Reading a nanobody interface with a DUF2283 protein

The target is a DUF2283 domain-containing protein from Actinomycetota, and the sequence used here may be just one domain of it. Its binding site consists of beta strands and adjoining loops, where aromatic and aliphatic side chains lie among charged ones.

The target sequence is: MTIADITFDRVSYDADGDVLYLHVGDPTRAVDFDETPEGHGVRLDAEGHVVGLTLVSPKRLLERDGELRVTLPVPSDVPAEHLAPALV

The binder is a nanobody (VHH), and it starts as: QVQLQQSGGGLVQAGGSLRLSCAASGRTSSKYSTGWFRQAPGKEREFVGGIRWSDGSTTYADSVRGRFTISRDDAKATVYLQMNSLKPEDTAVYYCATVDPLSRDLENEYAAIWGQGTQVTVSS

Folding the sequences together gives this model.
Amino acid sequence: MTIADITFDRVSYDADGDVLYLHVGDPTRAVDFDETPEGHGVRLDAEGHVVGLTLVSPKRLLERDGELRVTLPVPSDVPAEHLAPALV
Amino acid sequence: QVQLQQSGGGLVQAGGSLRLSCAASGRTSSKYSTGWFRQAPGKEREFVGGIRWSDGSTTYADSVRGRFTISRDDAKATVYLQMNSLKPEDTAVYYCATVDPLSRDLENEYAAIWGQGTQVTVSS
């Protein structure tokens, strides 16, 4: 799954909490945490590269808006058809 | 921002004890559950145990139950792994991980940020 030109090779959806976890490579690369203006979580490696995302309430946002905005650091609008297959 | 600094570890004879520390820095008002993981050479990383922030409850992998104890010191933002009755098969790099508060699963490696790792070597 590719978001904001980042290709995530691990995707996990917590349906009970409506939380989508995305990661690049080995999870132990994530050593720092940040938050987007939209309230989504970002995991960073030691060099400050984005290696993980936690999308908060993606199913709800897609149902409401048809898309999800995430800022990394430039805003990206992710269409429902890109995310919806992962939200099962 | 939260960063995890690990300390402790080293070389110990079988039957010995070590105490590992995992200190969180940055966000002082944040409360996070902490998991401990280990990885021996050539093996997959495995969950060792964890402590939930909400009620302080602990869980342990069967391989360490009764020998390892997890505790926390909220004033120091530090979680400890007390390892007793150490065996050569406990030899590994030990990692602490602070799990995203939105995650209900202490073992969810993809929802966590990680300490740098600490080598524990148990000689026979």

Residues are numbered sequentially along each chain, without an antibody numbering scheme. All structures and binding effects described here are computed, and none has been tested by experiment.

At the start, the binder engages the target mainly through CDR3, its third variable loop, which touches target Arg10, Tyr21, His23, Pro27, Ala30 to Phe33, Arg43 and Val56. The binder's framework also contributes: Gln1 and Gln3 meet target Asp32, Arg45 forms a salt bridge with target Asp26, and Trp114 rests on target Pro27 and Thr28. Each candidate is built from the best design so far, called the template, and compared with it. Mutations are always in the binder.

Ser103 to Thr, in CDR3, gives a predicted loss. The serine lies against target Tyr21 and shares a backbone hydrogen bond with it. Threonine keeps the hydroxyl and adds a methyl group, but this candidate cannot be placed reliably on the target, so the contacts leave the loss unexplained. The template is unchanged.

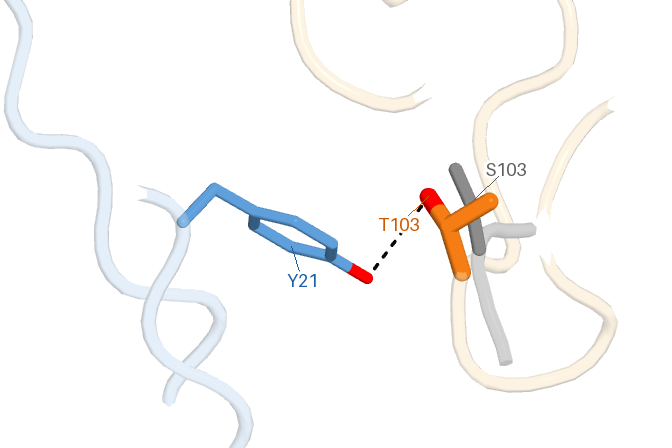
Ser103 to Thr beside target Tyr21, with the old side chain in gray, the new one in orange and target residues in blue. Dashes in these pictures mark polar contacts in a single prediction; the text follows the consensus of the predictions, so the two can differ.

With Arg104 to Lys, also in CDR3, predicted binding is reduced. The arginine only grazes target Asp14, and the lysine version has no dependable binding position. Both residues are positive, so charge alone seems insufficient here, and the shape of the side chain may matter. Arg104 stays.

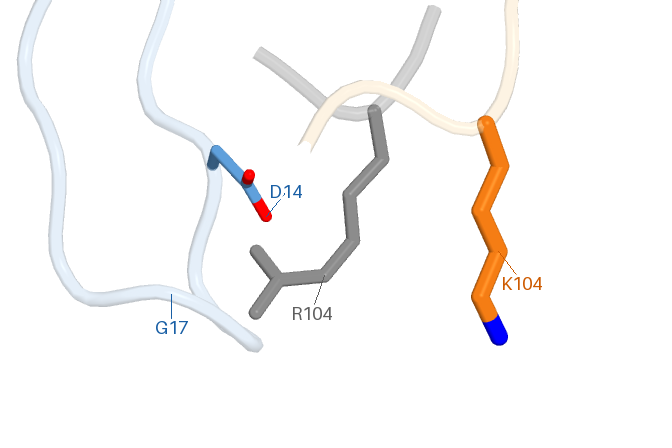
Arg104 to Lys near target Asp14 and Gly17, with the candidate overlaid on the template's pose.

Asp100 to Trp together with Tyr110 to Glu, both in CDR3, produces a large predicted loss. In the template, Asp100 just brushes target Phe33 and Thr54. Tyr110 does much more, packing against target Arg10, His23 and Pro27, hydrogen bonding to Arg10, and making a backbone hydrogen bond with target Arg43. The double mutant finds no convincing placement. Either the added bulk at 100 or the missing ring at 110 could be responsible, and neither mutation is kept.

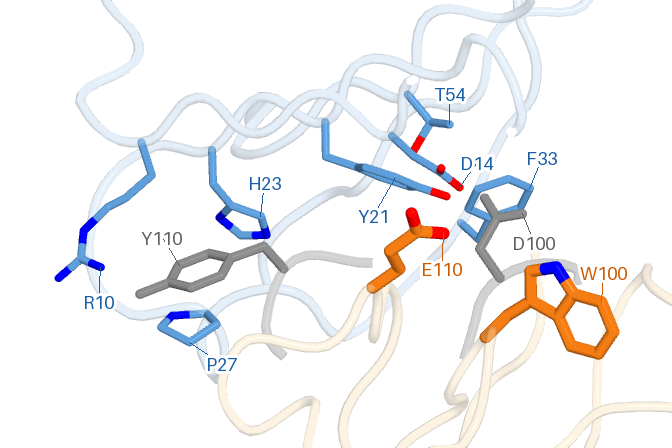
Asp100 to Trp and Tyr110 to Glu overlaid on the template's pose, among target Arg10, Tyr21, His23, Pro27, Phe33 and Thr54.

Arg27 to Val, in CDR1, is predicted to be neutral. Neither side chain makes a lasting contact with the target, which probably explains why such a change in size and charge has so little effect. The template keeps its arginine.

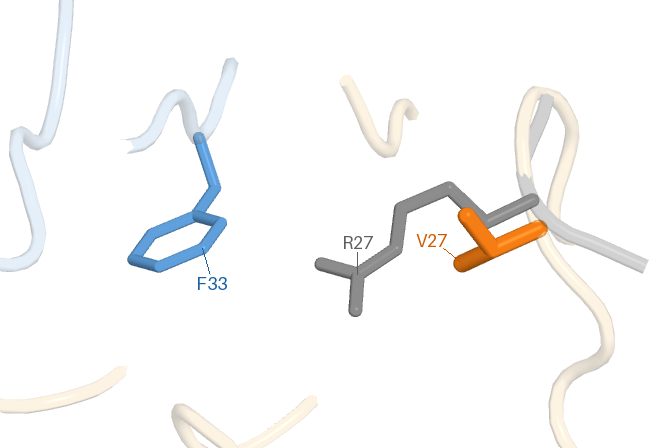
Arg27 to Val, shown with target Phe33.

Tyr110 to Phe leaves predicted binding essentially unchanged. Removing the hydroxyl gives up the hydrogen bond to target Arg10, but the ring still sits against target Arg10, His23 and Pro27, and the backbone bond with target Arg43 survives. The hydroxyl therefore appears dispensable. An aromatic face suits these neighbors, since it can lie against arginine, histidine and proline alike. With nothing gained, Tyr110 remains.

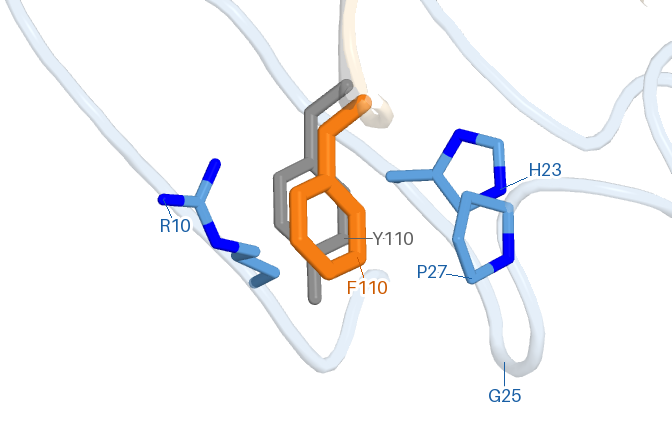
Tyr110 to Phe among target Arg10, His23, Gly25 and Pro27.

The candidate with Tyr110 to Asp comes out far behind in the prediction. A carboxylate might seem a natural partner for target Arg10, but aspartate is short and cannot cover target His23 and Pro27 as the ring does. Its docking is too uncertain to show new contacts. Set beside the phenylalanine result, this suggests that ring packing matters more than a complementary charge. The mutation is discarded.

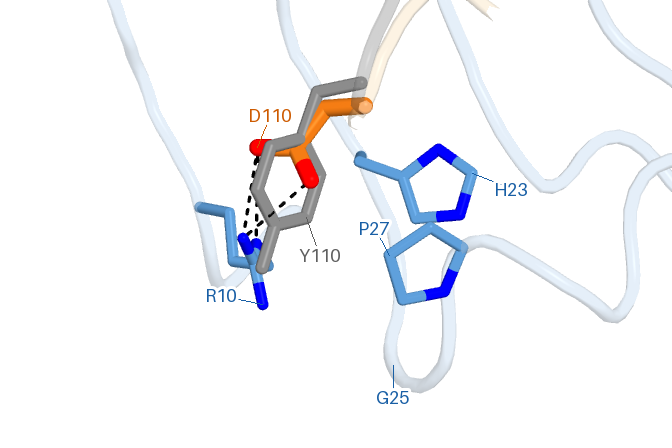
Tyr110 to Asp with target Arg10, His23, Gly25 and Pro27.

Glu109 to Lys, in CDR3, is predicted to be deleterious. The glutamate leans on target Pro27, while the lysine candidate lacks a trustworthy pose. Reversing the charge could disturb the loop or its electrostatic surroundings, though contact with a proline does not itself explain a preference for an acid. Glu109 is retained.

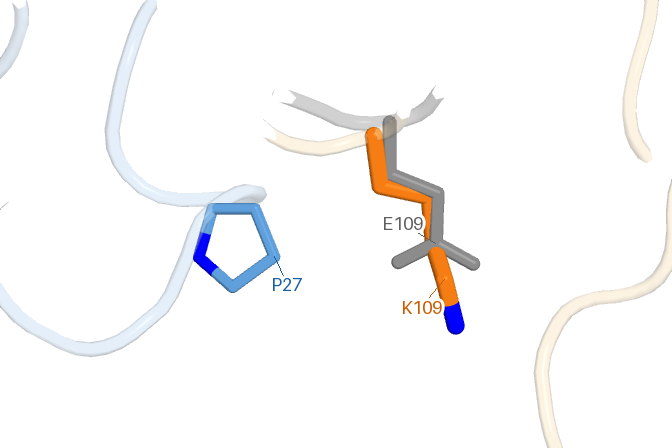
Glu109 to Lys next to target Pro27.

For Tyr110 to Lys, predicted binding is sharply reduced. The ring that rests on target Arg10, His23 and Pro27 becomes a flexible, positive chain, and no clear binding arrangement emerges. Repulsion from target Arg10 may contribute, but since aspartate also fares badly, the missing ring is the simpler explanation. The template stands.

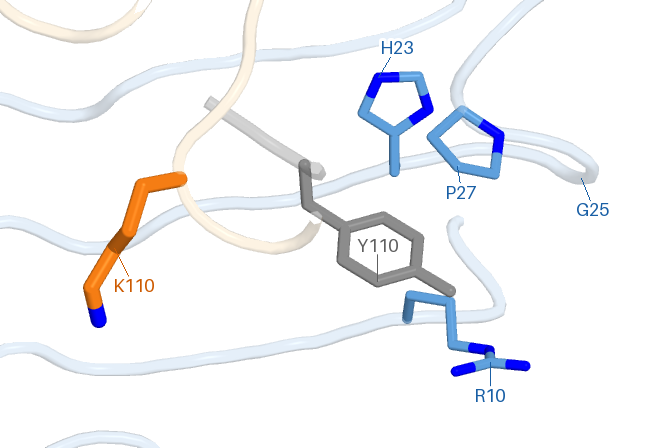
Tyr110 to Lys overlaid on the template's pose, near target Arg10, His23, Gly25 and Pro27.

Glu109 to Pro brings a predicted loss. The glutamate's contact with target Pro27 cannot be compared with a new one, because the model is unsure where this binder sits. Proline restricts the backbone right beside binder Tyr110, but it also shares with lysine the absence of the acidic group, which could account for both results. The mutation is not adopted.

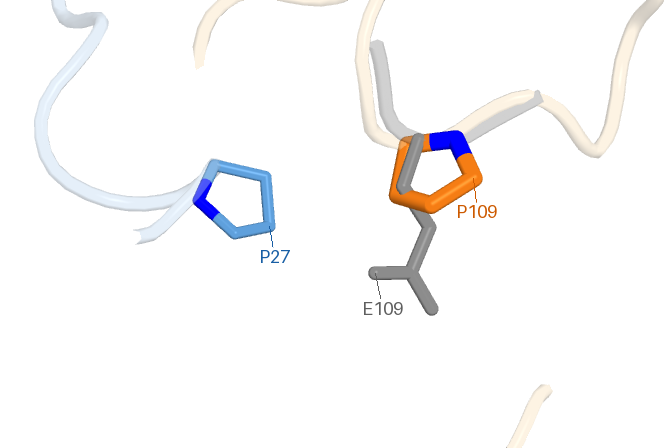
Glu109 to Pro beside target Pro27.

Leu102 to Tyr, in CDR3, yields a predicted gain. Leucine packs only against target Val56. Tyrosine keeps that contact, extends to target Val19 and adds a backbone hydrogen bond with target Tyr21. Elsewhere, binder Tyr32 in CDR1 comes to rest on target Phe33. The broader ring probably covers the hydrophobic valine surface more fully and helps seat the loop. This candidate becomes the template.

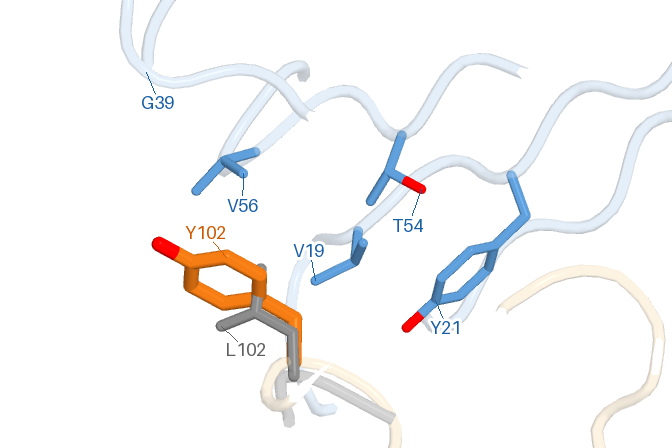
Leu102 to Tyr among target Val19, Tyr21, Gly39, Thr54 and Val56.

Arg104 to Pro is predicted to be strongly deleterious. In the current template the arginine lies against target Asp16, whereas proline makes only glancing contact with target Asp14 and Tyr21. Binder Arg45 also loses its salt bridge to target Asp26 and its packing on target Thr28, hinting that the whole binder shifts. Taken with the lysine result, this suggests that arginine's broad charged tip suits this acidic edge, and proline may additionally distort the loop. Arg104 is kept.

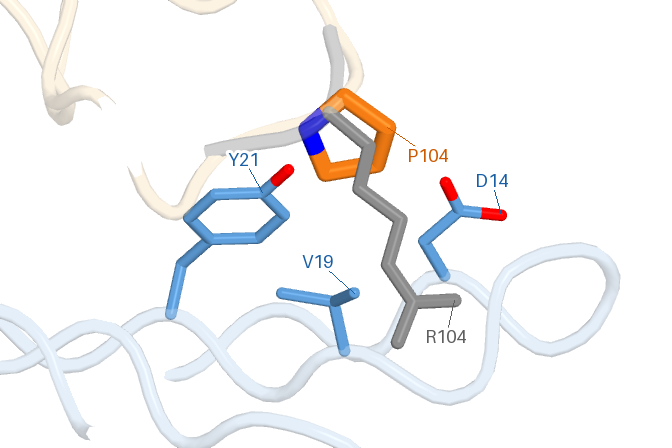
Arg104 to Pro with target Asp14, Val19 and Tyr21, the template overlaid on the candidate's pose.

Combining Tyr32 to Phe in CDR1 with Glu109 to Asp in CDR3 puts the candidate far behind in the prediction. In the template, binder Tyr32 touches target Phe33 and binder Glu109 touches target Pro27. Both mutations look mild, one removing a hydroxyl and the other shortening an acid, yet no reliable complex results. The loss cannot be assigned to either alone, and both are dropped.

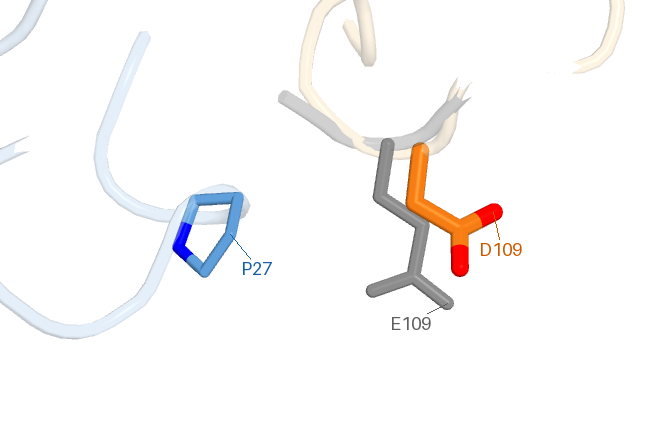
The Glu109 to Asp mutation of this pair, beside target Pro27.

Tyr110 to Asp, now on the template containing Tyr102, gives a large predicted loss. The tyrosine at 110 makes the same contacts as before with target Arg10, His23, Pro27 and Arg43, and the aspartate candidate again has no well-defined position. The extra packing at 102 apparently cannot make up for removing this ring. The template is retained.

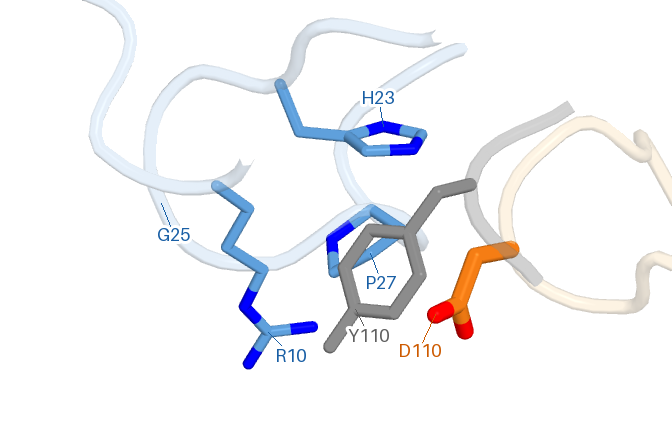
Tyr110 to Asp on the Tyr102 template, with target Arg10, His23, Gly25 and Pro27.

When Tyr110 is changed to Asn, predicted binding is greatly reduced. Asparagine can form hydrogen bonds but offers little surface to target Arg10, His23 and Pro27, and its placement is unresolved. Because it is uncharged, it strengthens the inference that the losses at 110 come from removing the ring more than from introducing a charge. Tyr110 stays.

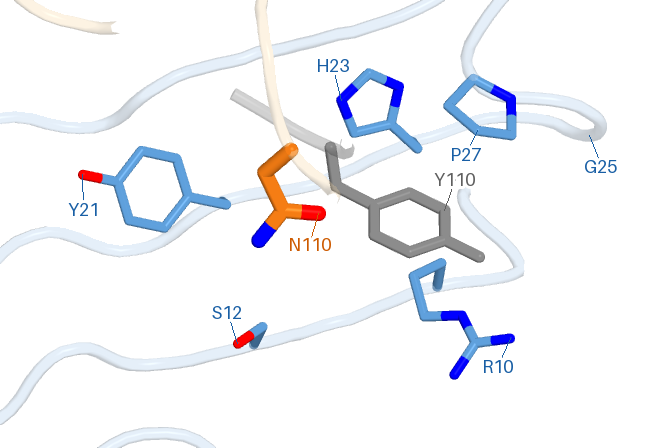
Tyr110 to Asn overlaid on the template's pose, among target Arg10, Ser12, Tyr21, His23, Gly25 and Pro27.

Pairing Tyr32 to Pro with Glu109 to Asp results in a large predicted loss. The original residues rest on target Phe33 and Pro27 respectively, and the candidate gives no credible pose for comparison. Asp109 is common to this pair and the earlier one, which makes it a suspect, but both also remove binder Tyr32, so the cause remains open. Neither mutation carries forward.

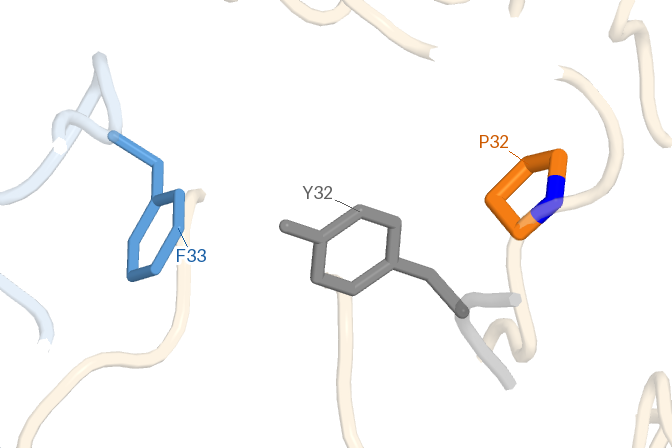
The Tyr32 to Pro mutation of this pair, overlaid on the template's pose near target Phe33.

With Pro101 to Lys and Ser103 to Thr, both in CDR3, predicted binding is improved. Neither proline nor lysine at 101 holds a consistent target contact. At 103, serine's backbone hydrogen bond with target Tyr21 gives way to a hydrogen bond from threonine to the same residue, while binder Val2 loses a backbone hydrogen bond with target Phe33. Replacing proline may let the loop settle differently. Thr103 alone was predicted to be deleterious on the starting design, but the template has since changed, so neither mutation can take sole credit. Both enter the template.

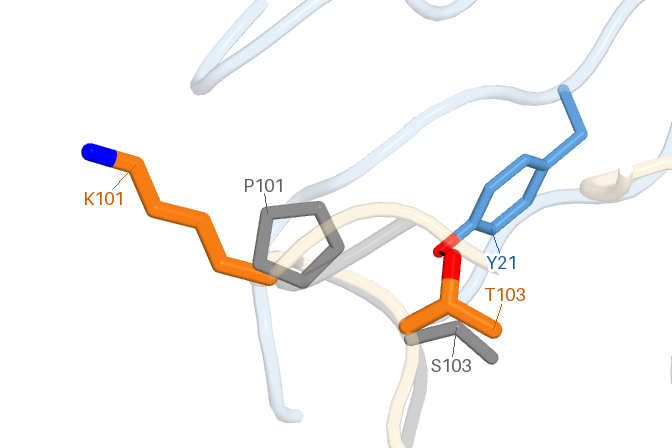
Ser103 to Thr and Pro101 to Lys, shown with target Tyr21.

The candidate with Arg52 to Tyr, in CDR2, comes out ahead in the prediction. Neither residue stays in contact with the target, so the effect seems indirect. Binder Tyr102 gains a hydrogen bond to target Glu35, binder Gln1 packs on target Val31, and binder Val2 exchanges a backbone hydrogen bond with target Asp32 for one with Val31. Meanwhile, binder Thr103 loses its hydrogen bond to target Tyr21, and binder Glu109 no longer packs on target Pro27. The new ring may alter how CDR3 is supported, though the contacts do not establish this. The mutation is carried forward.

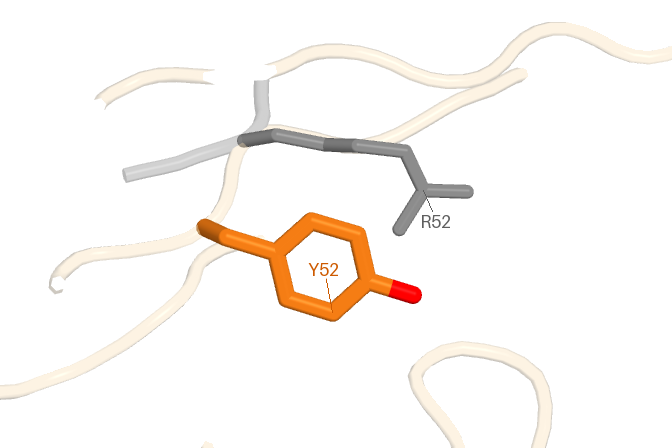
Arg52 to Tyr, with no target residue close enough to be drawn.

This last template is the best design overall. It carries Tyr52, Lys101, Tyr102 and Thr103, and shows a large predicted gain over the start, although confidence in its modeled interface is only moderate.

Its sequence is: QVQLQQSGGGLVQAGGSLRLSCAASGRTSSKYSTGWFRQAPGKEREFVGGIYWSDGSTTYADSVRGRFTISRDDAKATVYLQMNSLKPEDTAVYYCATVDKYTRDLENEYAAIWGQGTQVTVSS

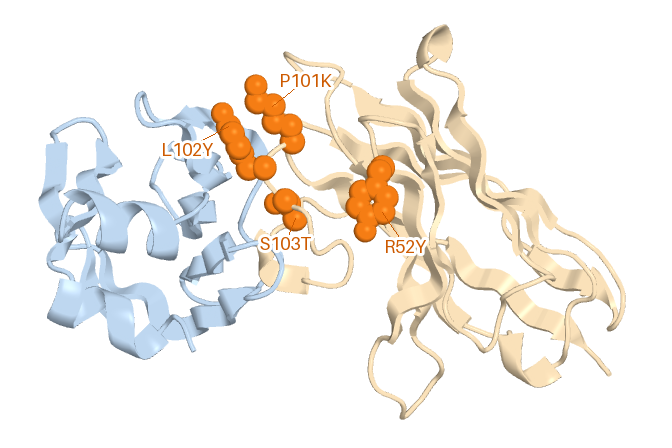
The final complex, with the target in pale blue, the binder in pale orange and the side chains that differ from the start as orange spheres.

For this target, the predictions favor a CDR3 with aromatic side chains at 102 and 110. Position 110 needs a ring against target Arg10, His23 and Pro27, with tyrosine and phenylalanine about equal. At 102, tyrosine is preferred to leucine, and in the final model it covers target Val56 and Gly39 to Gly41 while hydrogen bonding to target Glu35. Binder Lys101 forms a salt bridge with that same glutamate, although its benefit is seen only together with Thr103.

Between the rings, binder Thr103, Arg104 and Asp105 gather around target Tyr21, with arginine the favored residue at 104. Binder Tyr32 and Asp100 lie against target Phe33, while Ile113 and Trp114 supply hydrophobic contact with target Ala30 to Phe33 and Thr28 respectively, a role that no mutation here tests. Tyrosine is favored at binder position 52, away from the interface. The predictions argue against nonaromatic polar or charged residues at 110, lysine or proline at 104 or 109, and Asp109 combined with replacement of binder Tyr32.